The nanobody covered a patch of loops on enamine/imine deaminase from Vibrio, where hydrophobic valine, leucine and methionine side chains lay among lysines, a threonine and a histidine. All structures and binding effects described here came from computation, not measurement.

Target sequence: MKLTSSKRAPKAVGPYSHAAILSKTLCVSGQLPLDPKTMHMVSEDAAEQAKQCLKNGLAIVEDAGGTKARIARVGVYVTDMTDFDRINGVYEAFFGSHKPARLCVAVAALPLAAKVEMEFIADLS

Starting nanobody: QVQLVESGGGLVQAGGSLRLSCAASGFTSRILAMHWYRQAPGKEREWVAAILVGFDITHYADSVKGRFTISRDNAKNTVYLQMNSLKPEDTAVYYCNVLSTDSRGRLRFYWGQGTQVTVSA

This is the structural model for those sequences.
Amino acid sequence: MKLTSSKRAPKAVGPYSHAAILSKTLCVSGQLPLDPKTMHMVSEDAAEQAKQCLKNGLAIVEDAGGTKARIARVGVYVTDMTDFDRINGVYEAFFGSHKPARLCVAVAALPLAAKVEMEFIADLS
Amino acid sequence: QVQLVESGGGLVQAGGSLRLSCAASGFTSRILAMHWYRQAPGKEREWVAAILVGFDITHYADSVKGRFTISRDNAKNTVYLQMNSLKPEDTAVYYCNVLSTDSRGRLRFYWGQGTQVTVSA
């Protein structure tokens, strides 16, 4: 098993890695909607937050040798399901014809009072 | 007890300058980044500038590049925003923001109360 990181995603702060590679499977830690350069919350808007979570996750996938089309599963965590349609619009535009397996659930809270967090599994084979 | 205190706001004519300060105290954990945000009436609060602690790498929103400069005094845990060539659209409440960990090691944003900047035509 190999632990890996990306300079194109927000710095990991805490007892975790950006991702782990198990054989040819990449497991990406939950991505908050932080700008990777400034470490600021990109917006209070849930759809803009979703866009940044997707960008951050894709950066980690690409730096590990994957592609968007090889993302196998996405976990989508929200704090308010009334944001879902707008988040889903961003998500659909991001993936286009590619349709990973997906979880979408509401949780009581996310770190930094984020409205959206996303985790990823990618196939590196 | 964590405190962020902004100062230096006020009324200024277009083309003028102001220097904002934010004194940070009570942090027991490492500060990771310091930011300035602003909120104009009826608008979302928007990010303006960042300084990443360590190498003091700075970043700016496109709307303020070349006019605003963020800096800090590490010895005093104070962050500054030098605002030059001010425009009426820079009118807003300016907030200091710090990214750090809390006592349990969790990431947290800390916010000041804000300082008003008003730029008259």

Numbering runs sequentially along each chain, without an antibody scheme. At the start, the binder's CDR1 loop touched target Val13, Thr38 and His40, CDR2 met Lys37 and Thr38, and CDR3 covered a largely hydrophobic area around Leu112. Each mutant was made from, and compared with, the best design so far, called the parent.

## Mutant 1: Gly54→Asp

Gly54, in the binder's CDR2, had no stable contact with the target. Gly54→Asp was predicted to be an improvement. The aspartate formed a salt bridge with target Lys11, probably adding attraction where glycine had no side chain to offer. This mutant became the parent.

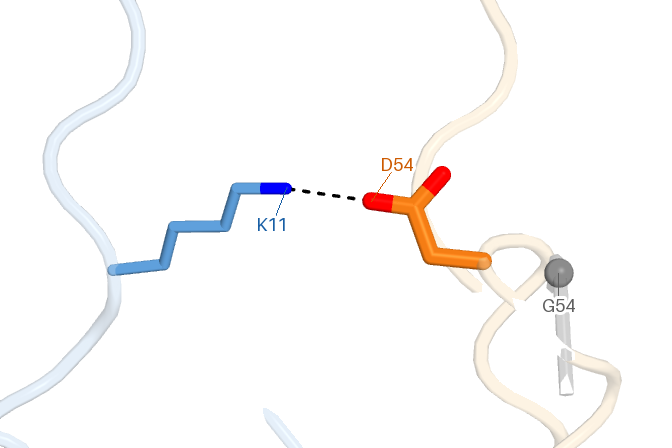
Gly54→Asp beside target Lys11, with the old residue gray, the new one orange and the target blue. Dashes in these pictures mark polar contacts in a single prediction; the text follows the consensus of the predictions, so the two can differ.

## Mutant 2: Phe109→His

In CDR3, Phe109 rested against target Leu34, Met41 and Leu112. Introducing histidine greatly decreased predicted affinity. Only the Leu112 contact survived, suggesting that the smaller, more polar ring suited this hydrophobic patch poorly.

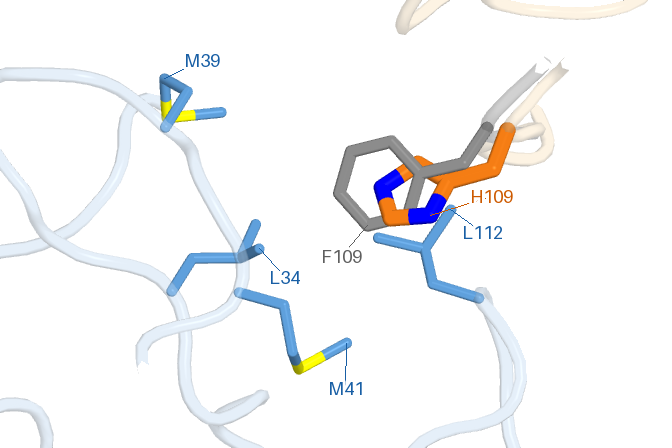
Phe109→His with target Leu34, Met39, Met41 and Leu112.

## Mutant 3: Ala33→Glu

Ala33 in CDR1 only grazed target Thr38. Carrying glutamate there, the binder was expected to attach far less firmly. The mutant could not be placed reliably on the target, so the idea that a long, charged side chain did not fit remained conjecture.

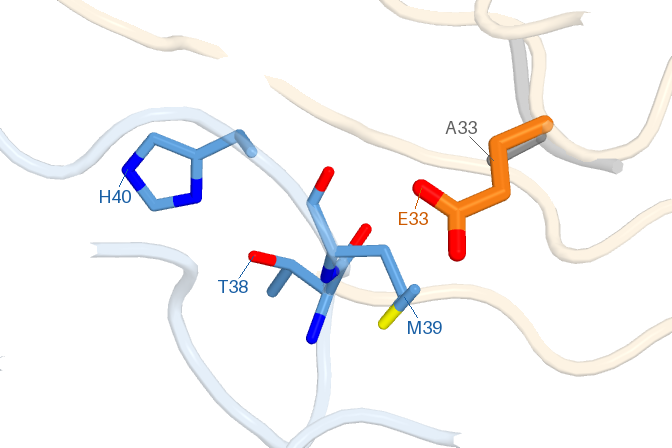
Ala33→Glu superimposed on the parent's pose, with target Thr38, Met39 and His40.

## Mutant 4: Arg108→Phe

Arg108 in CDR3 made marginal contact with target Leu112. Compared with the parent, Arg108→Phe produced roughly equivalent modelled binding. The ring hardly reached Leu112 either. Elsewhere, binder Tyr37 gained a hydrogen bond to the target's Met41 backbone and binder Glu44 one to Ser43, while Phe109 lost target Leu34. The mutation was not kept.

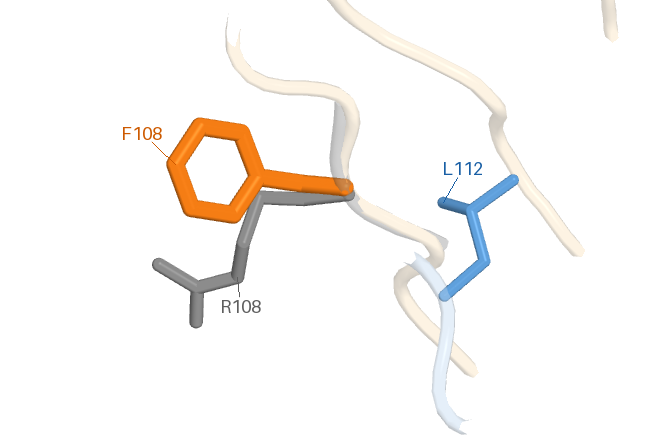
Arg108→Phe near target Leu112.

## Mutant 5: Leu99→Ile

Leu99 in CDR3 lay against target Met39 and Leu112. Leu99→Ile was a predicted setback. Isoleucine held Met39 but lost Leu112, perhaps because branching nearer the backbone altered its reach. Binder Thr101 picked up target Val13, while Phe109 lost target Leu34.

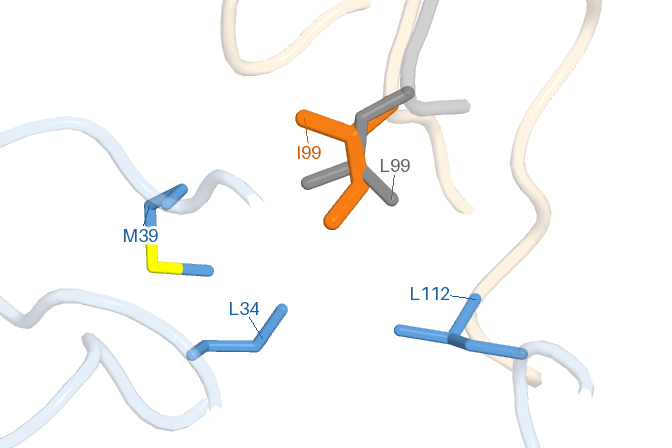
Leu99→Ile with target Leu34, Met39 and Leu112.

## Mutant 6: Phe109→Tyr

This mutation added a hydroxyl to the binder ring that touched target Leu34, Met41 and Leu112. Introducing it decreased computed affinity. Tyrosine kept the last two contacts and hydrogen-bonded to the backbone of target Met39 and Met41, but lost Leu34. The new bonds may not have repaid the cost of stripping water from the hydroxyl.

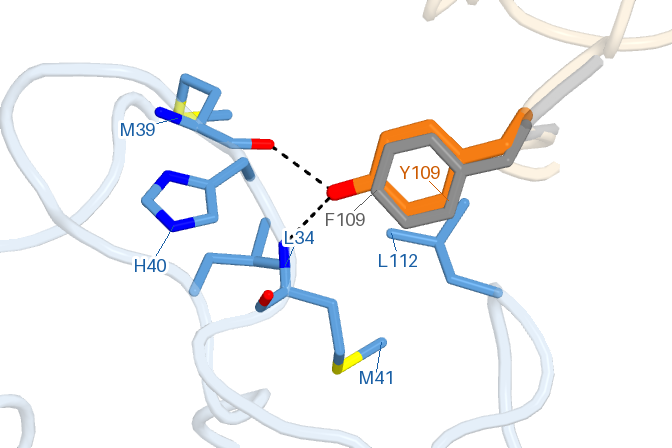
Phe109→Tyr among target Leu34, Met39, His40, Met41 and Leu112.

## Mutant 7: Leu52→Asn

Leu52 in CDR2 leaned on target Thr38. With asparagine in its place, the binder was predicted to attach more firmly. Asn52 hydrogen-bonded to the backbone of target Lys37, and binder Asp54 now also packed against Lys11. A short amide apparently suited this stretch of backbone better than a hydrocarbon, which cannot hydrogen-bond. This mutant became the parent.

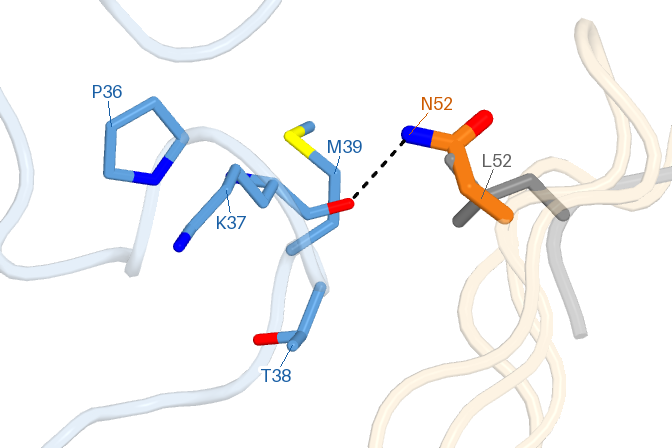
Leu52→Asn beside target Pro36, Lys37, Thr38 and Met39.

## Mutant 8: Phe55→Trp

Phe55 in CDR2 had no consistent partner on the target. Phe55→Trp gave about the same predicted binding as the parent. The larger ring found no partner either, which probably explained the result, and phenylalanine stayed.

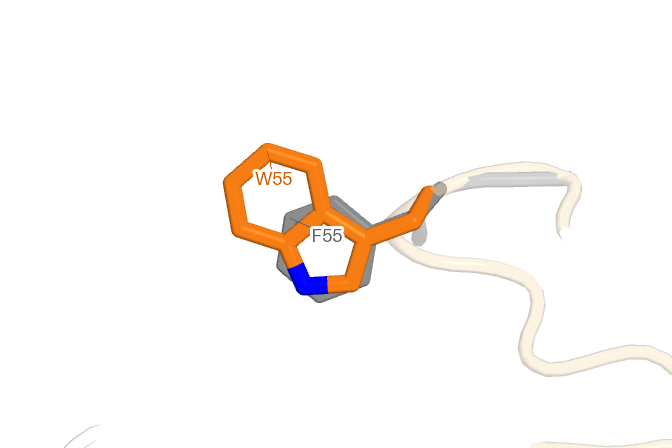
Phe55→Trp, with no target residue near enough to draw.

## Mutant 9: Leu32→Met and Ala50→His

Leu32 in CDR1 touched target Val13, and Ala50 in CDR2 touched target Thr38. The pair of mutations was computed to be a setback. Both new residues kept those partners, but the binder lost Asn52's hydrogen bond and Asp54's packing against Lys11. Binder Arg30 moved away from the like-charged target Lys11, while the Glu44 residues of the two chains drew close. The bulkier histidine may have displaced CDR2, though neither mutation was tested alone.

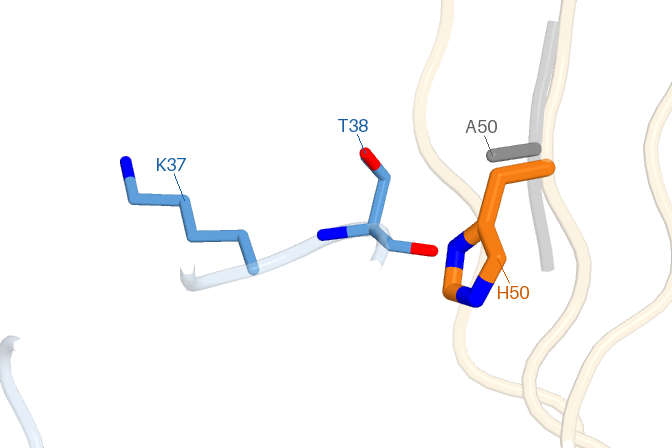
Ala50→His with target Lys37 and Thr38.

## Mutant 10: Leu32→Tyr and Asn52→Leu

In the parent, Leu32 met target Val13 and Asn52 bonded to the target's Lys37 backbone. Introducing both mutations lowered predicted affinity. Tyr32 still met Val13, while Leu52 returned to Thr38 without the hydrogen bond, and Asp54 no longer packed against Lys11. Undoing the earlier gain at position 52 could account for this, leaving tyrosine's effect unclear.

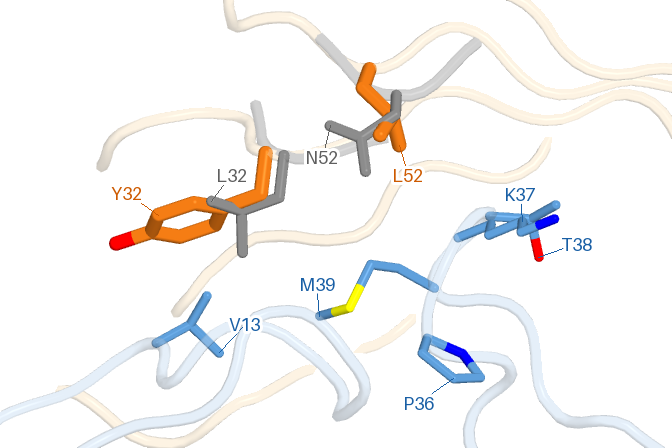
Leu32→Tyr and Asn52→Leu with target Val13 and Pro36 through Met39.

## Mutant 11: Ala33→Leu

Binder Ala33 lightly brushed target Thr38 and Met39. Carrying leucine there, the binder was expected to hold less firmly. Leu33 packed against both, but Asn52's hydrogen bond disappeared, as did the packing of Asp54 on target Lys11 and Leu99 on target Leu112. Together with the glutamate result, this suggested little room for a larger side chain.

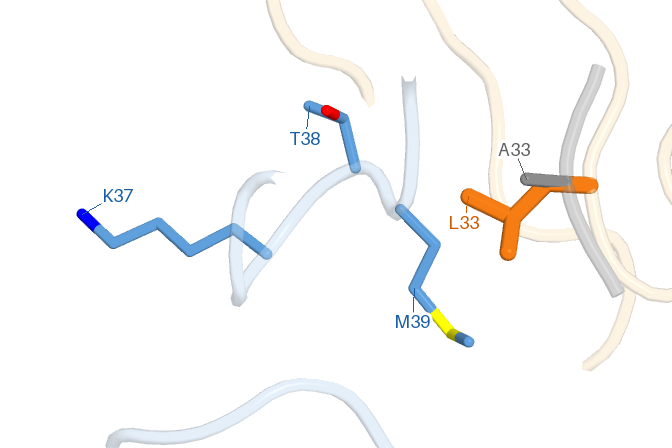
Ala33→Leu beside target Lys37, Thr38 and Met39.

## Mutant 12: Asn52→Val and Phe109→Met

Binder Asn52 bonded to the target's Lys37 backbone, while Phe109 in this parent contacted target Leu34, His40, Met41 and Leu112. The two mutations produced looser modelled binding. Val52 rested on Thr38 with no hydrogen bond, Met109 retained only Leu112, and Asp54 lost its packing against Lys11. Either mutation could have been responsible.

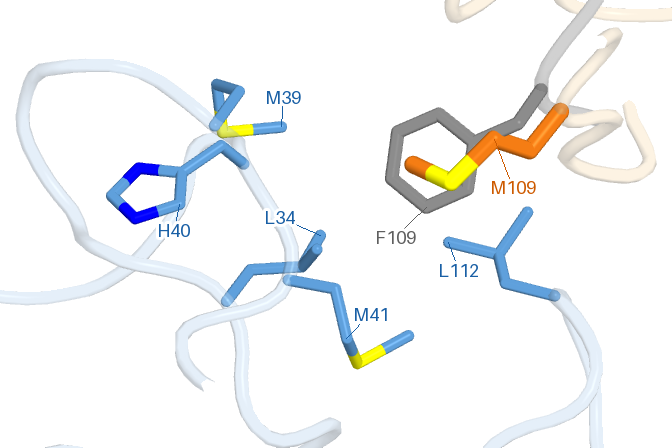
Phe109→Met with target Leu34, Met39, His40, Met41 and Leu112.

## Mutant 13: Leu32→Ile and Ile57→Thr

Binder Leu32 touched target Val13, whereas Ile57 in CDR2 had no lasting target contact. Together, the mutations were a predicted improvement. Ile32 reached target Met39 as well as Val13, and Thr57 stayed clear of the target, although Phe109 lost Leu34 and His40. The added hydrophobic contact was a plausible cause, but the two mutations were never separated. Both passed into the new parent.

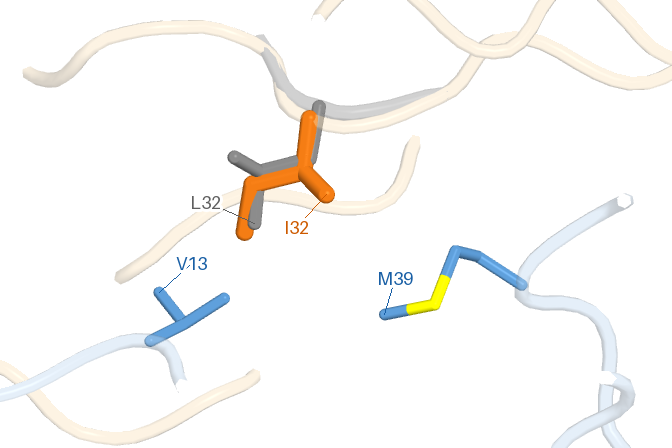
Leu32→Ile with target Val13 and Met39.

## Mutant 14: Leu99→Ile and Phe109→Tyr

Binder Leu99 contacted target Met39, Phe109 contacted target Met41, and both touched Leu112. Introducing the pair sharply decreased predicted affinity. Ile99 only skimmed Leu34, Met39 and Leu112, while Tyr109 kept the ring's contacts and bonded to the Met41 backbone. Each mutation had been unfavorable alone, and neither appeared to rescue the other.

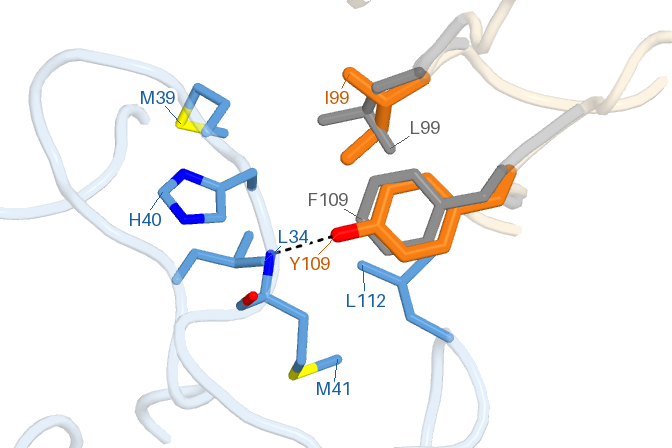
Leu99→Ile and Phe109→Tyr among target Leu34, Met39, His40, Met41 and Leu112.

## Mutant 15: Leu99→Thr

The parent's Leu99 spanned target Met39 and Leu112. With threonine there, the binder was predicted to attach much less firmly. Thr99 scarcely reached Met39, and binder His35 lost its hydrogen bond to the target's Thr38 backbone. Branched like isoleucine, but shorter and polar, threonine probably left this hydrophobic space underfilled.

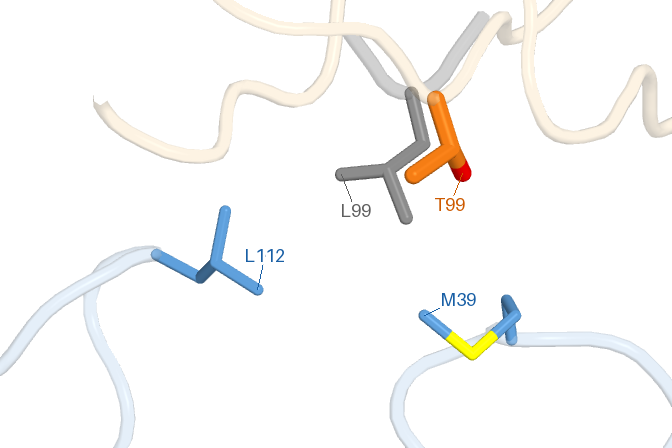
Leu99→Thr with target Met39 and Leu112.

## Mutant 16: Arg108→Lys

Binder Arg108 sat at the fringe of target Leu112. Relative to the parent, Arg108→Lys produced essentially equivalent computed binding. Lysine's contact was just as faint, again suggesting that this side chain contributed little. Arginine was retained.

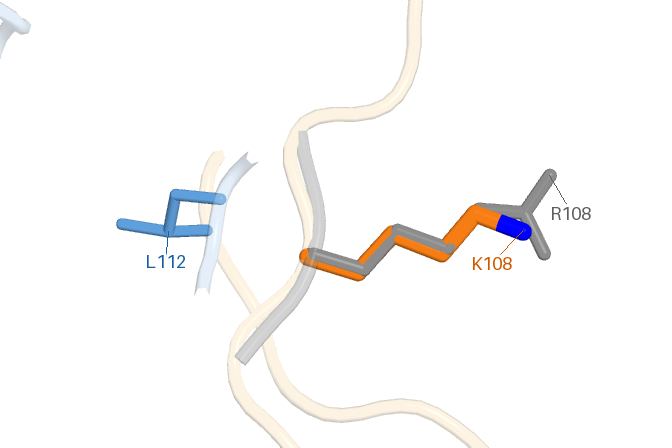
Arg108→Lys near target Leu112.

## Mutant 17: Ile32→Tyr and Phe109→His

Binder Ile32 lay against target Val13 and Met39, and Phe109 against target Met41 and Leu112. The combination was predicted to be a major setback. Tyr32 kept only Val13, and His109 only Leu112. Histidine alone had been similarly costly in an earlier parent, so it may have caused much of the loss.

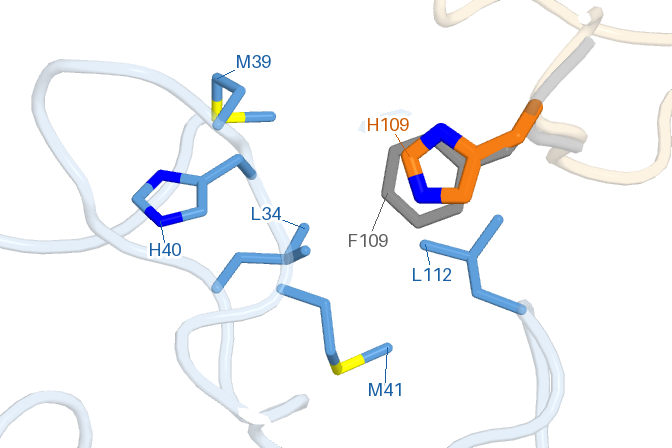
Phe109→His among target Leu34, Met39, His40, Met41 and Leu112.

## Mutant 18: Phe109→Thr

This mutation removed the binder ring that covered target Met41 and Leu112. Introducing it decreased expected affinity. Thr109 only brushed Leu112, and binder His35 lost its bond to the Thr38 backbone. Lost hydrophobic packing was the likely cause, although the contacts did not explain why the drop was milder than with histidine.

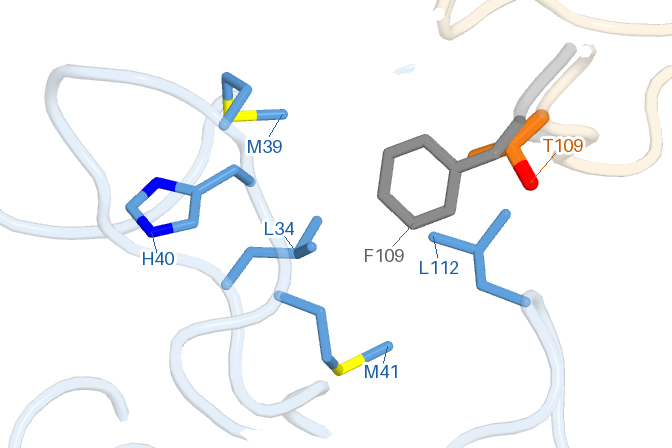
Phe109→Thr with target Leu34, Met39, His40, Met41 and Leu112.

## The resulting design

Mutant 13 was the best design overall. It carried Leu32→Ile, Leu52→Asn, Gly54→Asp and Ile57→Thr, and was predicted to bind far better than the starting nanobody, with a confidently modelled interface.

Final nanobody: QVQLVESGGGLVQAGGSLRLSCAASGFTSRIIAMHWYRQAPGKEREWVAAINVDFDTTHYADSVKGRFTISRDNAKNTVYLQMNSLKPEDTAVYYCNVLSTDSRGRLRFYWGQGTQVTVSA

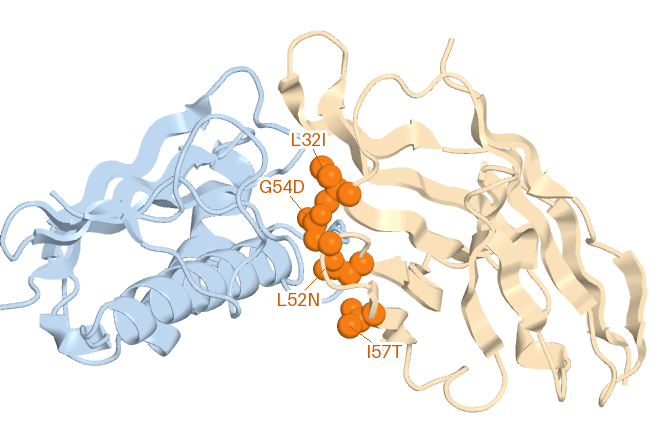
The final complex, with the target pale blue, the binder pale orange and the mutated side chains as orange spheres.

The predictions favored a binder with closely fitted hydrophobic side chains over target Val13, Met39, Met41 and Leu112, supplied here by Ile32, Leu99, Leu107 and Phe109. Leucine at 99 and phenylalanine at 109 outperformed every replacement tried, even close relatives. Alongside these, the preferred polar residues were Asn52, bonding to the target's Lys37 backbone, and Asp54, pairing with target Lys11. Binder His35, Trp47, Ala50 and His59 completed the contact with target Lys37, Thr38 and His40.

The substitutions at binder positions 55 and 108 made little difference. The predictions argued against enlarging Ala33, returning position 52 to a hydrophobic residue, putting a side chain branched near the backbone at 99, or placing a polar group at 109, even one that formed new hydrogen bonds.